# Mutating a minibinder against an ABM domain-containing protein

The target, an ABM domain-containing protein from *Hylemonella gracilis*: MVKHAHTQTFLEKPMSLKQMILAATLSAGSLLGAGQAFAADAPPDIKESPNGEIAVVATLEVKSGSEADFEKISRMSIMCSRLEPGNVSFTIHKALDTSKPTYVMYEVWRTKAALQSHFFQPYTQALFGAFKQHLSAPPAMSFIAELTPAPRSKPAQTDPKVLAECR

The starting design, a 79-residue minibinder: MPLTDEERERLLEARAAALDREIQALVRIRREHGASFSAEQRDELFDAHKRAVTRYLRVNHELDQTRERLRRARGGGRR

This is the structural model for those sequences.
């Protein structure tokens, strides 16, 4: 029994989440030019919805010639997102009334926690990479609540091959 | 005193790379610690990630526009 094993206990306390977020910002160097953009662009928090459900609408303008590549990644995102237990619906639509390649995403999530979990999935991260690569403008995204929610039901997906593709 | 497009491109490239690193760090935080987070902590991390992604996509858009101006300037006067 070592009575002074505590000398190695000067390992720092685990960082708080706020400290970890700050460290991510500072160590990445993403505050470059902070005097102009950083303080002005804090988006509002997402409020709690009356029934707990949160829907997302996003308008996506795609670079001409990128449609096929964008749609391939989008189809994977659709398939994988619909497998999440918290997903009510997940759709991506191609606009029929513009000459520019325009898509509209519409998603419904059972809870804020389900939406939050979705944002951190590997296929969602890949979709954000597709936005960087293929969009001709930043996405216009809104978090919304249905005014008179319809009753919900959702069949379970159990195909192991499909589940493996979403990991 | 405005930046040249060449200077702007370099600064935007550095900002985009930094935001990419920040996003990856936030994803790691969720992966490594997220099972133990309270609802408030989940909200805090989600908001930080949403801000970083929003900035990242905005910066990359401005970078694309800057690069297009540079391409036009390099080719437009020679034709």
């Amino acid at each position: 029994m070592v009575k002074h094993a505590h000398t190695q206990t000067f390992l720092e306390k685990p960082m708080s989440l706020k400290q970890m977020i700050l460290a991510a910002t500072l160590s990445a160097g993403s505050l470059l030019g902070a005097g102009q953009a950083f303080a002005a662009d804090a988006p509002p928090d997402i409020k709690e919805s009356p029934n707990g459900e949160i829907a997302v609408v996003a308008t996506l303008e795609v670079k001409s010639g990128s449609e096929a590549d964008f749609e391939k990644i989008s189809r994977m995102s659709i398939m994988c997102s619909r497998l999440e237990p918290g997903n009510v619906s997940f759709t991506i639509h191609k606009a029929l009334d513009t000459s520019k390649p325009t898509y509209v995403m519409y998603e419904v999530w059972r809870t804020k926690a389900a939406l939050q979990s979705h944002f951190f999935q590997p296929y969602t991260q890949a979709l954000f990479g597709a936005f960087k690569q293929h969009l001709s403008a930043p996405p216009a995204m809104s978090f919304i609540a249905e005014l008179t929610p319809a009753p919900r039901s959702k069949p379970a997906q159990t195909d192991p091959k499909v589940l493996a593709e979403c990991r | 005193m405005p930046l040249t497009d060449e200077e702007r491109e370099r600064l935007l490239e550095a900002r985009a790379a930094a935001l990419d690193r920040e996003i990856q760090a936030l994803v790691r935080i969720r992966r490594e610690h997220g099972a133990s987070f309270s609802a408030e902590q989940r909200d805090e991390l989600f908001d930080a990630h949403k801000r970083a992604v929003t900035r990242y996509l905005r910066v990359n858009h401005e970078l694309d526009q800057t690069r297009e101006r540079l391409r036009r300037a390099r080719g437009g006067g020679r034709r």

The binder presents two helices to the target. The first lies along target residues Met20 to Ser30 and also reaches Phe120 and Gln125. The second runs past the target's Phe119, Phe120, Phe128 and Phe131, with charged target residues such as Asp41, Asp45 and Lys112 nearby.

Every structure and binding outcome here is computed, not measured. Each design is made from, and compared with, the best design so far.

## 1. L57V

L57V is predicted to destabilize the complex severely and is dropped. Leu57, on the binder's second helix, packs against target Phe131, Lys132 and Pro139. With valine, no reliable binding arrangement emerges. The shorter side chain probably cannot fill this site, and its branching near the backbone suits a helix less well.

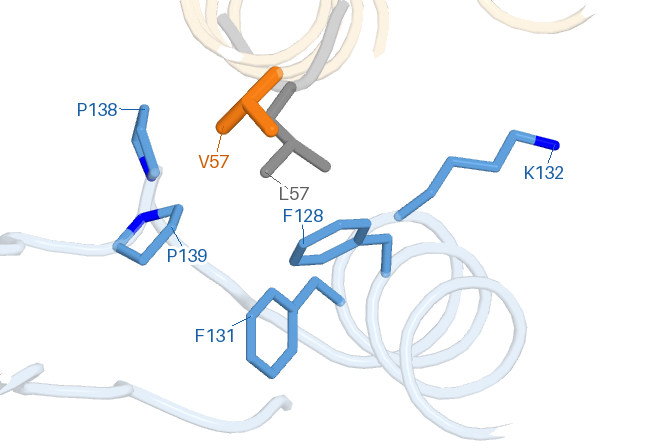
L57V, overlaid on the earlier pose near target Phe131, Lys132 and Pro139, with the old side chain gray, the new one orange and target residues blue. Each close-up shows one of several predicted models, with close polar atoms joined by dashes; the text counts only contacts that most of the models share.

## 2. F46E

With F46E, computed binding falls sharply, so phenylalanine stays. This second-helix ring rests against target Ile46, Gln116 and Phe119, and the glutamate version cannot be placed with confidence. Burying a charge among largely nonpolar neighbors is a likely cost.

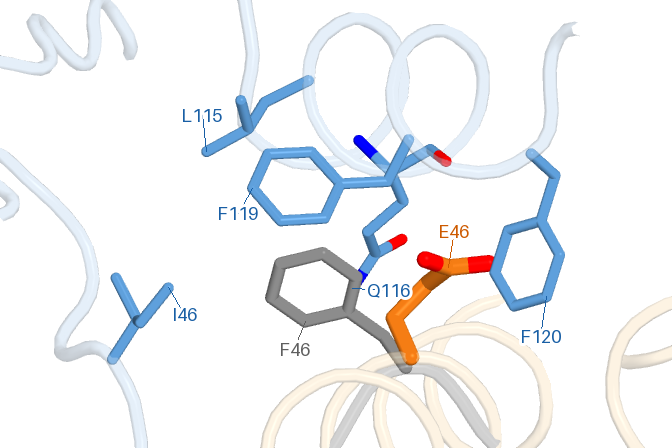
F46E, overlaid on the earlier pose near target Ile46, Gln116 and Phe119.

## 3. R30G

R30G is disfavored by the calculation and is not kept. Arg30, on the first helix, leans against target Phe120, whereas glycine makes no consistent contact. Losing the side chain presumably uncovers that ring, and glycine also tends to loosen helices.

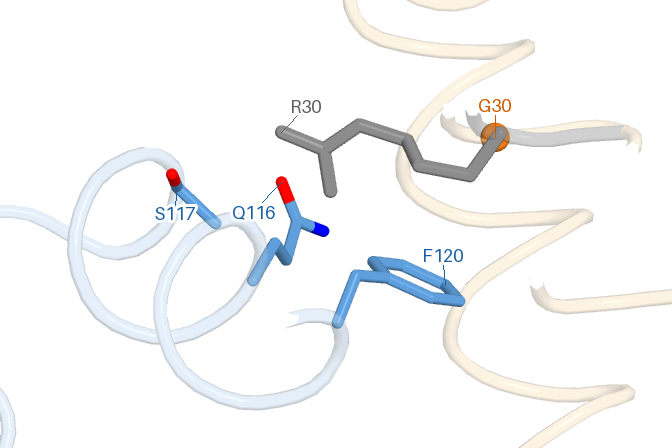
R30G beside target Gln116, Ser117 and Phe120.

## 4. L26V/D64S

The predicted effect of L26V/D64S is strongly negative, and both mutations are discarded. On the first helix, Leu26 packs against target Ile21; on the second, Asp64 forms a salt bridge with target Lys63. The mutant's position on the target is uncertain. Shortening the leucine, removing the charge or both could be responsible.

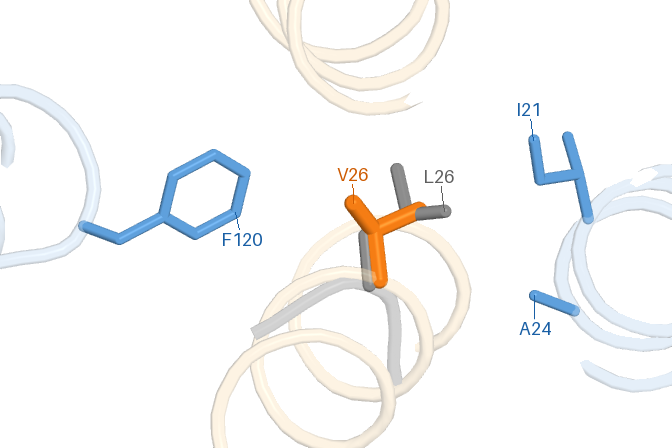
L26V, overlaid on the earlier pose near target Ile21, Ala24 and Phe120.

## 5. E22L/L26N

E22L/L26N is predicted to weaken binding greatly, leaving the starting design in place. Glu22, on the first helix, hydrogen-bonds to target Thr25 and Ser30, which a leucine side chain cannot do. Asparagine at 26 offers a polar amide to nonpolar target Ile21. Again there is no trustworthy pose. Both designs that replace Leu26 fare badly, but neither isolates it.

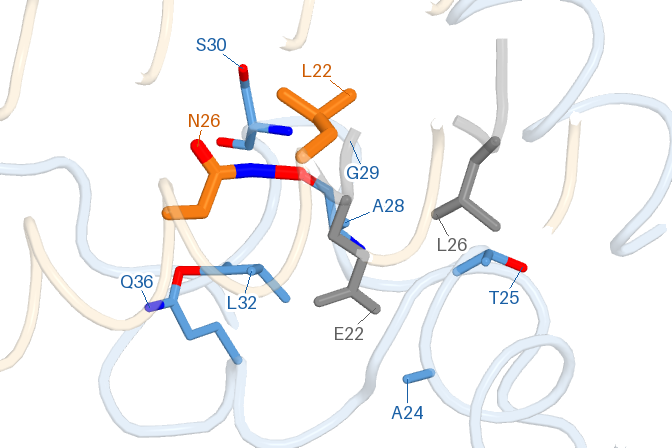
E22L/L26N with target residues including Ala24, Thr25 and Ser30.

## 6. D47N

D47N is predicted to stabilize the complex and becomes the best design so far. Asp47, on the second helix, sits close to target Asp45, pairing two negative charges. Asparagine is similar in size but neutral, and it packs against Asp45 and hydrogen-bonds to it. The gain plausibly comes from turning repulsion into attraction. Binder Thr54 also picks up a contact with target Pro43.

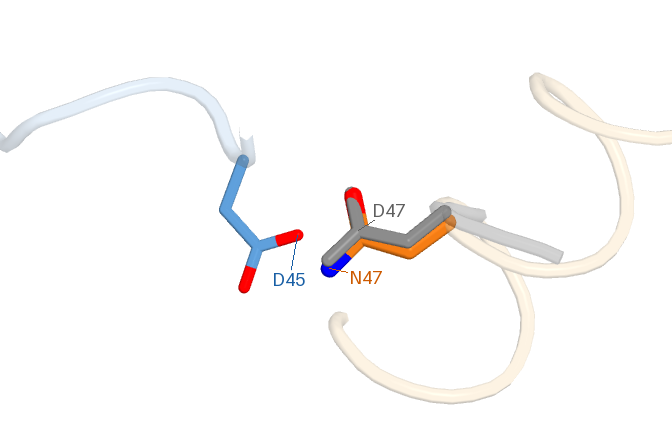
D47N beside target Asp45.

## 7. I29M/H61L

Computed binding goes down with I29M/H61L, and neither mutation is retained. On the first helix, Met29 keeps isoleucine's contact with target Met20 and also reaches Leu17. On the second, Leu61 still packs against target Ala137 and Pro138 but lacks histidine's hydrogen bond to the Ser136 backbone.

Elsewhere, binder Tyr56 gains a hydrogen bond to target Lys132, while binder Val27, His33 and Glu44 lose packing contacts. The missing backbone bond may matter, but the two mutations cannot be separated.

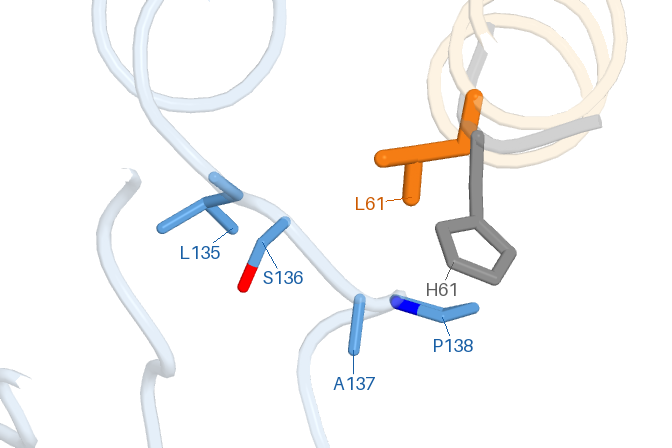
H61L beside target Ser136, Ala137 and Pro138.

## 8. F37Y/E62D

The calculation strongly disfavors F37Y/E62D, and the pair is set aside. In the loop between the binder's helices, tyrosine packs against target Leu17 just as Phe37 does. On the second helix, Glu62 only grazes target Phe38, and aspartate makes no lasting contact. Binder Leu45, Asn47 and His61 also lose some packing, but these modest changes do not readily explain so large a drop.

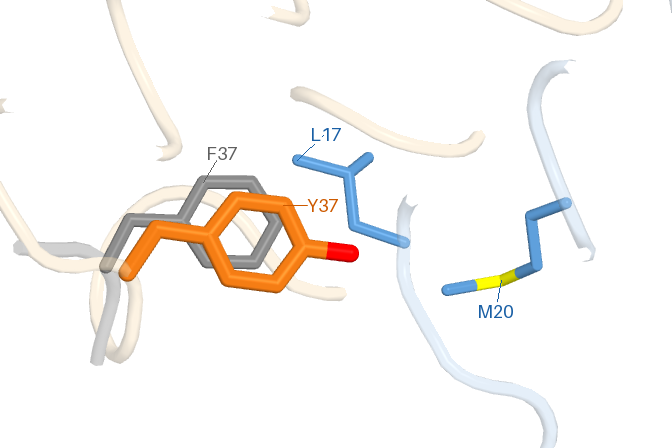
F37Y beside target Leu17 and Met20.

## 9. R30W

For R30W the predicted effect is positive, and it joins D47N in the best design so far. Arginine packs against target Phe120, while tryptophan covers Gln116 and Ser117 as well, although binder Asn47 loses its packing against target Asp45. Together with the glycine result, this suggests that position 30 rewards a broad side chain lying across the target helix.

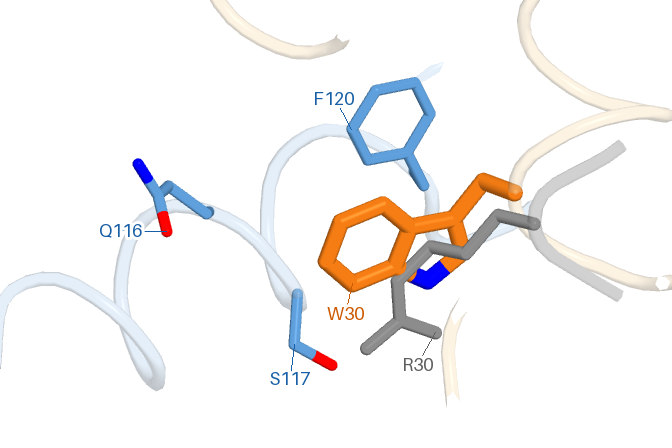
R30W beside target Gln116, Ser117 and Phe120.

## 10. L45V

L45V leaves computed binding essentially unchanged and is not adopted. Leu45, on the second helix, touches target Leu17, Ile21 and Phe120; valine no longer reaches Ile21. Binder Glu44 and Ala48 also lose contacts there, while binder Arg55 gains one with target Phe38. This position apparently tolerates the shortening that position 57 does not.

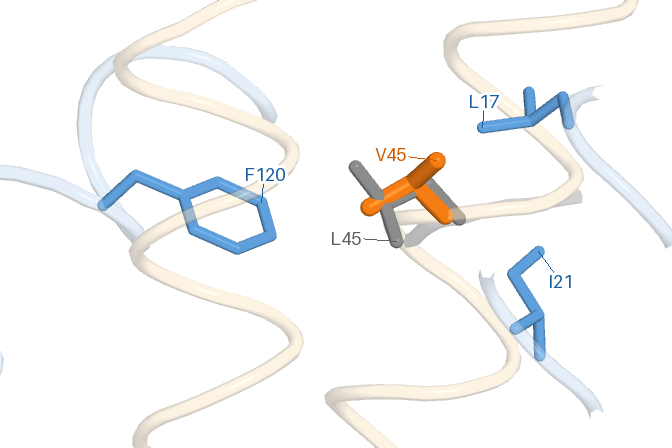
L45V beside target Leu17, Ile21 and Phe120.

## 11. L45M

The calculation has no clear preference for L45M, so leucine remains. Methionine preserves the contacts with target Leu17, Ile21 and Phe120, though binder Leu19 and Glu44 lose some packing. All three side chains tried here are nonpolar, and their exact shape seems to matter little.

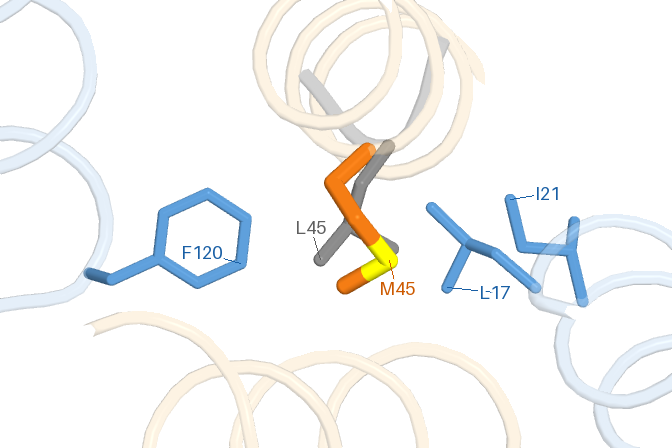
L45M beside target Leu17, Ile21 and Phe120.

## 12. W30V/R51Y

W30V/R51Y is predicted to weaken binding and is not carried forward. Val30 still touches target Phe120 but gives up Gln116 and Ser117. On the second helix, Tyr51 keeps arginine's contact with target Pro43 and adds Asp41 and Ala42. Binder Ala18 and Glu44 lose contacts too. Reduced coverage at position 30 is the likelier cause, given the earlier results there, though this pair alone cannot establish it.

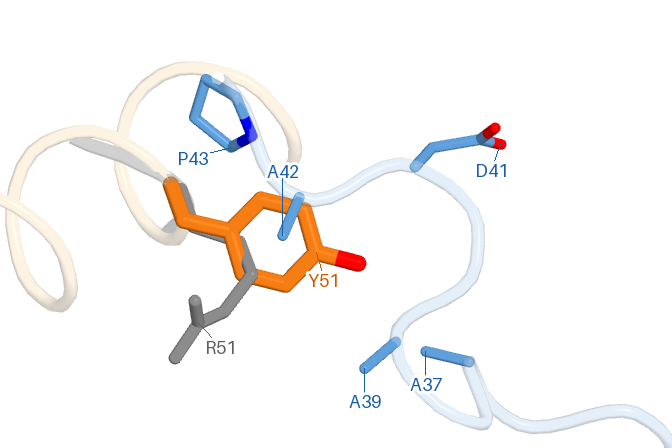
R51Y beside target Asp41, Ala42 and Pro43.

## 13. A18F

The predicted effect of A18F is neutral, and alanine is retained. This first-helix residue touches target Gly29 and Ser30, whereas phenylalanine lies against Ala28 and Gly29. Binder Leu19 loses its packing against target Ser30, and binder Glu22 its hydrogen bond to it. The larger ring seems to trade contacts without a net gain.

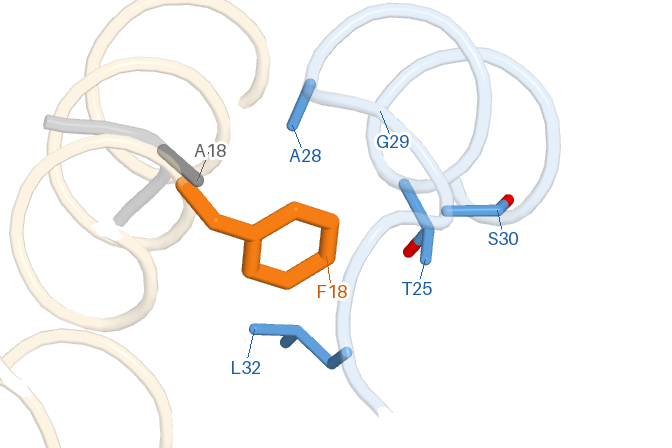
A18F beside target Ala28, Gly29 and Ser30.

## 14. K50E/V53I

Computed binding holds about steady with K50E/V53I, so the best design so far stands. Both positions are on the second helix. Lys50 packs against target Phe143, glutamate against Phe119 instead, and residue 53 touches target Phe128 either way. Unless the mutations offset each other, a positive charge at 50 appears unnecessary.

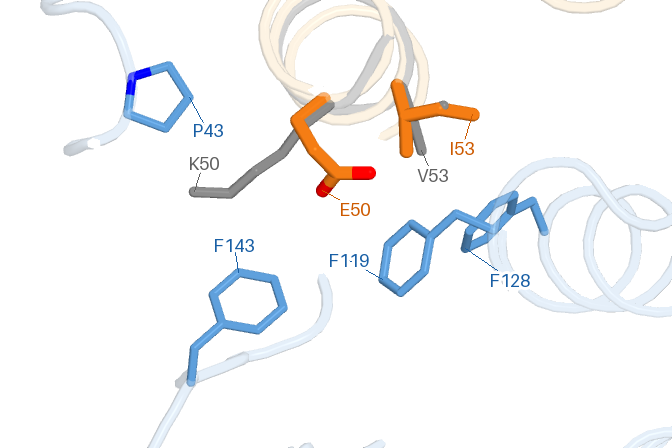
K50E/V53I with target Pro43, Phe119, Phe128 and Phe143.

## 15. R51Y

On its own, R51Y is predicted neither to strengthen nor to weaken binding appreciably, and it is left out. Tyrosine packs against target Pro43 as arginine does, while binder Ala18 and Leu45 each lose some packing. This neutral result points to W30V as the source of the decline in design 12.

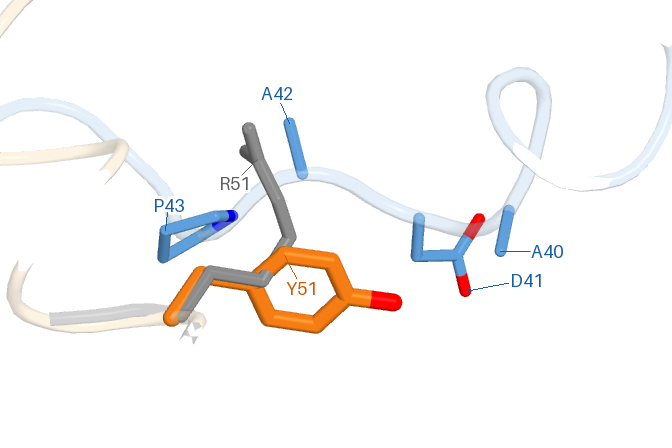
R51Y beside target Ala40, Asp41, Ala42 and Pro43.

## 16. K50F/Y56W

K50F/Y56W is favored by the calculation, and both mutations are kept. Phe50 retains lysine's contact with target Phe143 and adds Pro44 and Phe119. Farther along the second helix, Trp56 keeps tyrosine's contact with target Lys132 and adds Phe128.

Binder Phe46 and Asn47 now also touch target Pro44, and the backbone of binder Ala18 hydrogen-bonds to target Ser30, although binder Leu19 and Leu45 lose some packing. Fuller coverage of the target's aromatic surface probably explains the gain, but neither mutation can be credited alone.

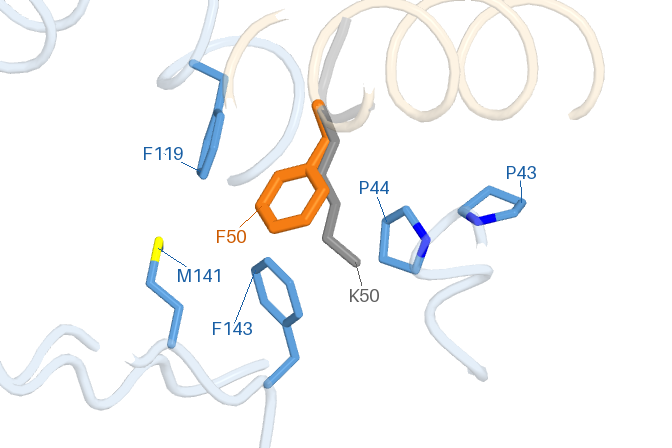
K50F beside target Pro44, Phe119 and Phe143.

## The resulting design

The best design overall carries R30W/D47N/K50F/Y56W. It has a confidently modelled interface and is predicted to bind much better than the starting design.

Its sequence: MPLTDEERERLLEARAAALDREIQALVRIWREHGASFSAEQRDELFNAHFRAVTRWLRVNHELDQTRERLRRARGGGRR

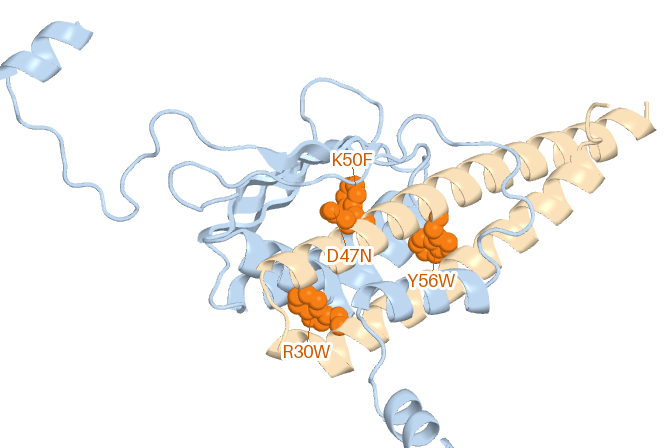
The whole final complex, with the target pale blue, the binder pale orange and the side chains that differ from the start as orange spheres.

## What this target wants from a binder

The predictions favor large nonpolar side chains over the target's phenylalanines. On the binder, that means Phe46 against target Ile46 and Phe119, Leu57 against Phe131 and Pro139, and Trp30 across Gln116, Ser117 and Phe120. Binder Phe50 and Trp56 are favored as a pair. Beside target Asp45, position 47 does better with a neutral hydrogen-bonding amide.

Binder Glu22, Leu26, Ile29, Phe37, His61, Glu62 and Asp64 are prudently retained, although the evidence comes only from double mutants. Positions 18, 45 and 51 tolerate the replacements tried, with no predicted gain.

The calculations argue against small side chains at 30, shortening Leu57, and negative charge at 46 or 47.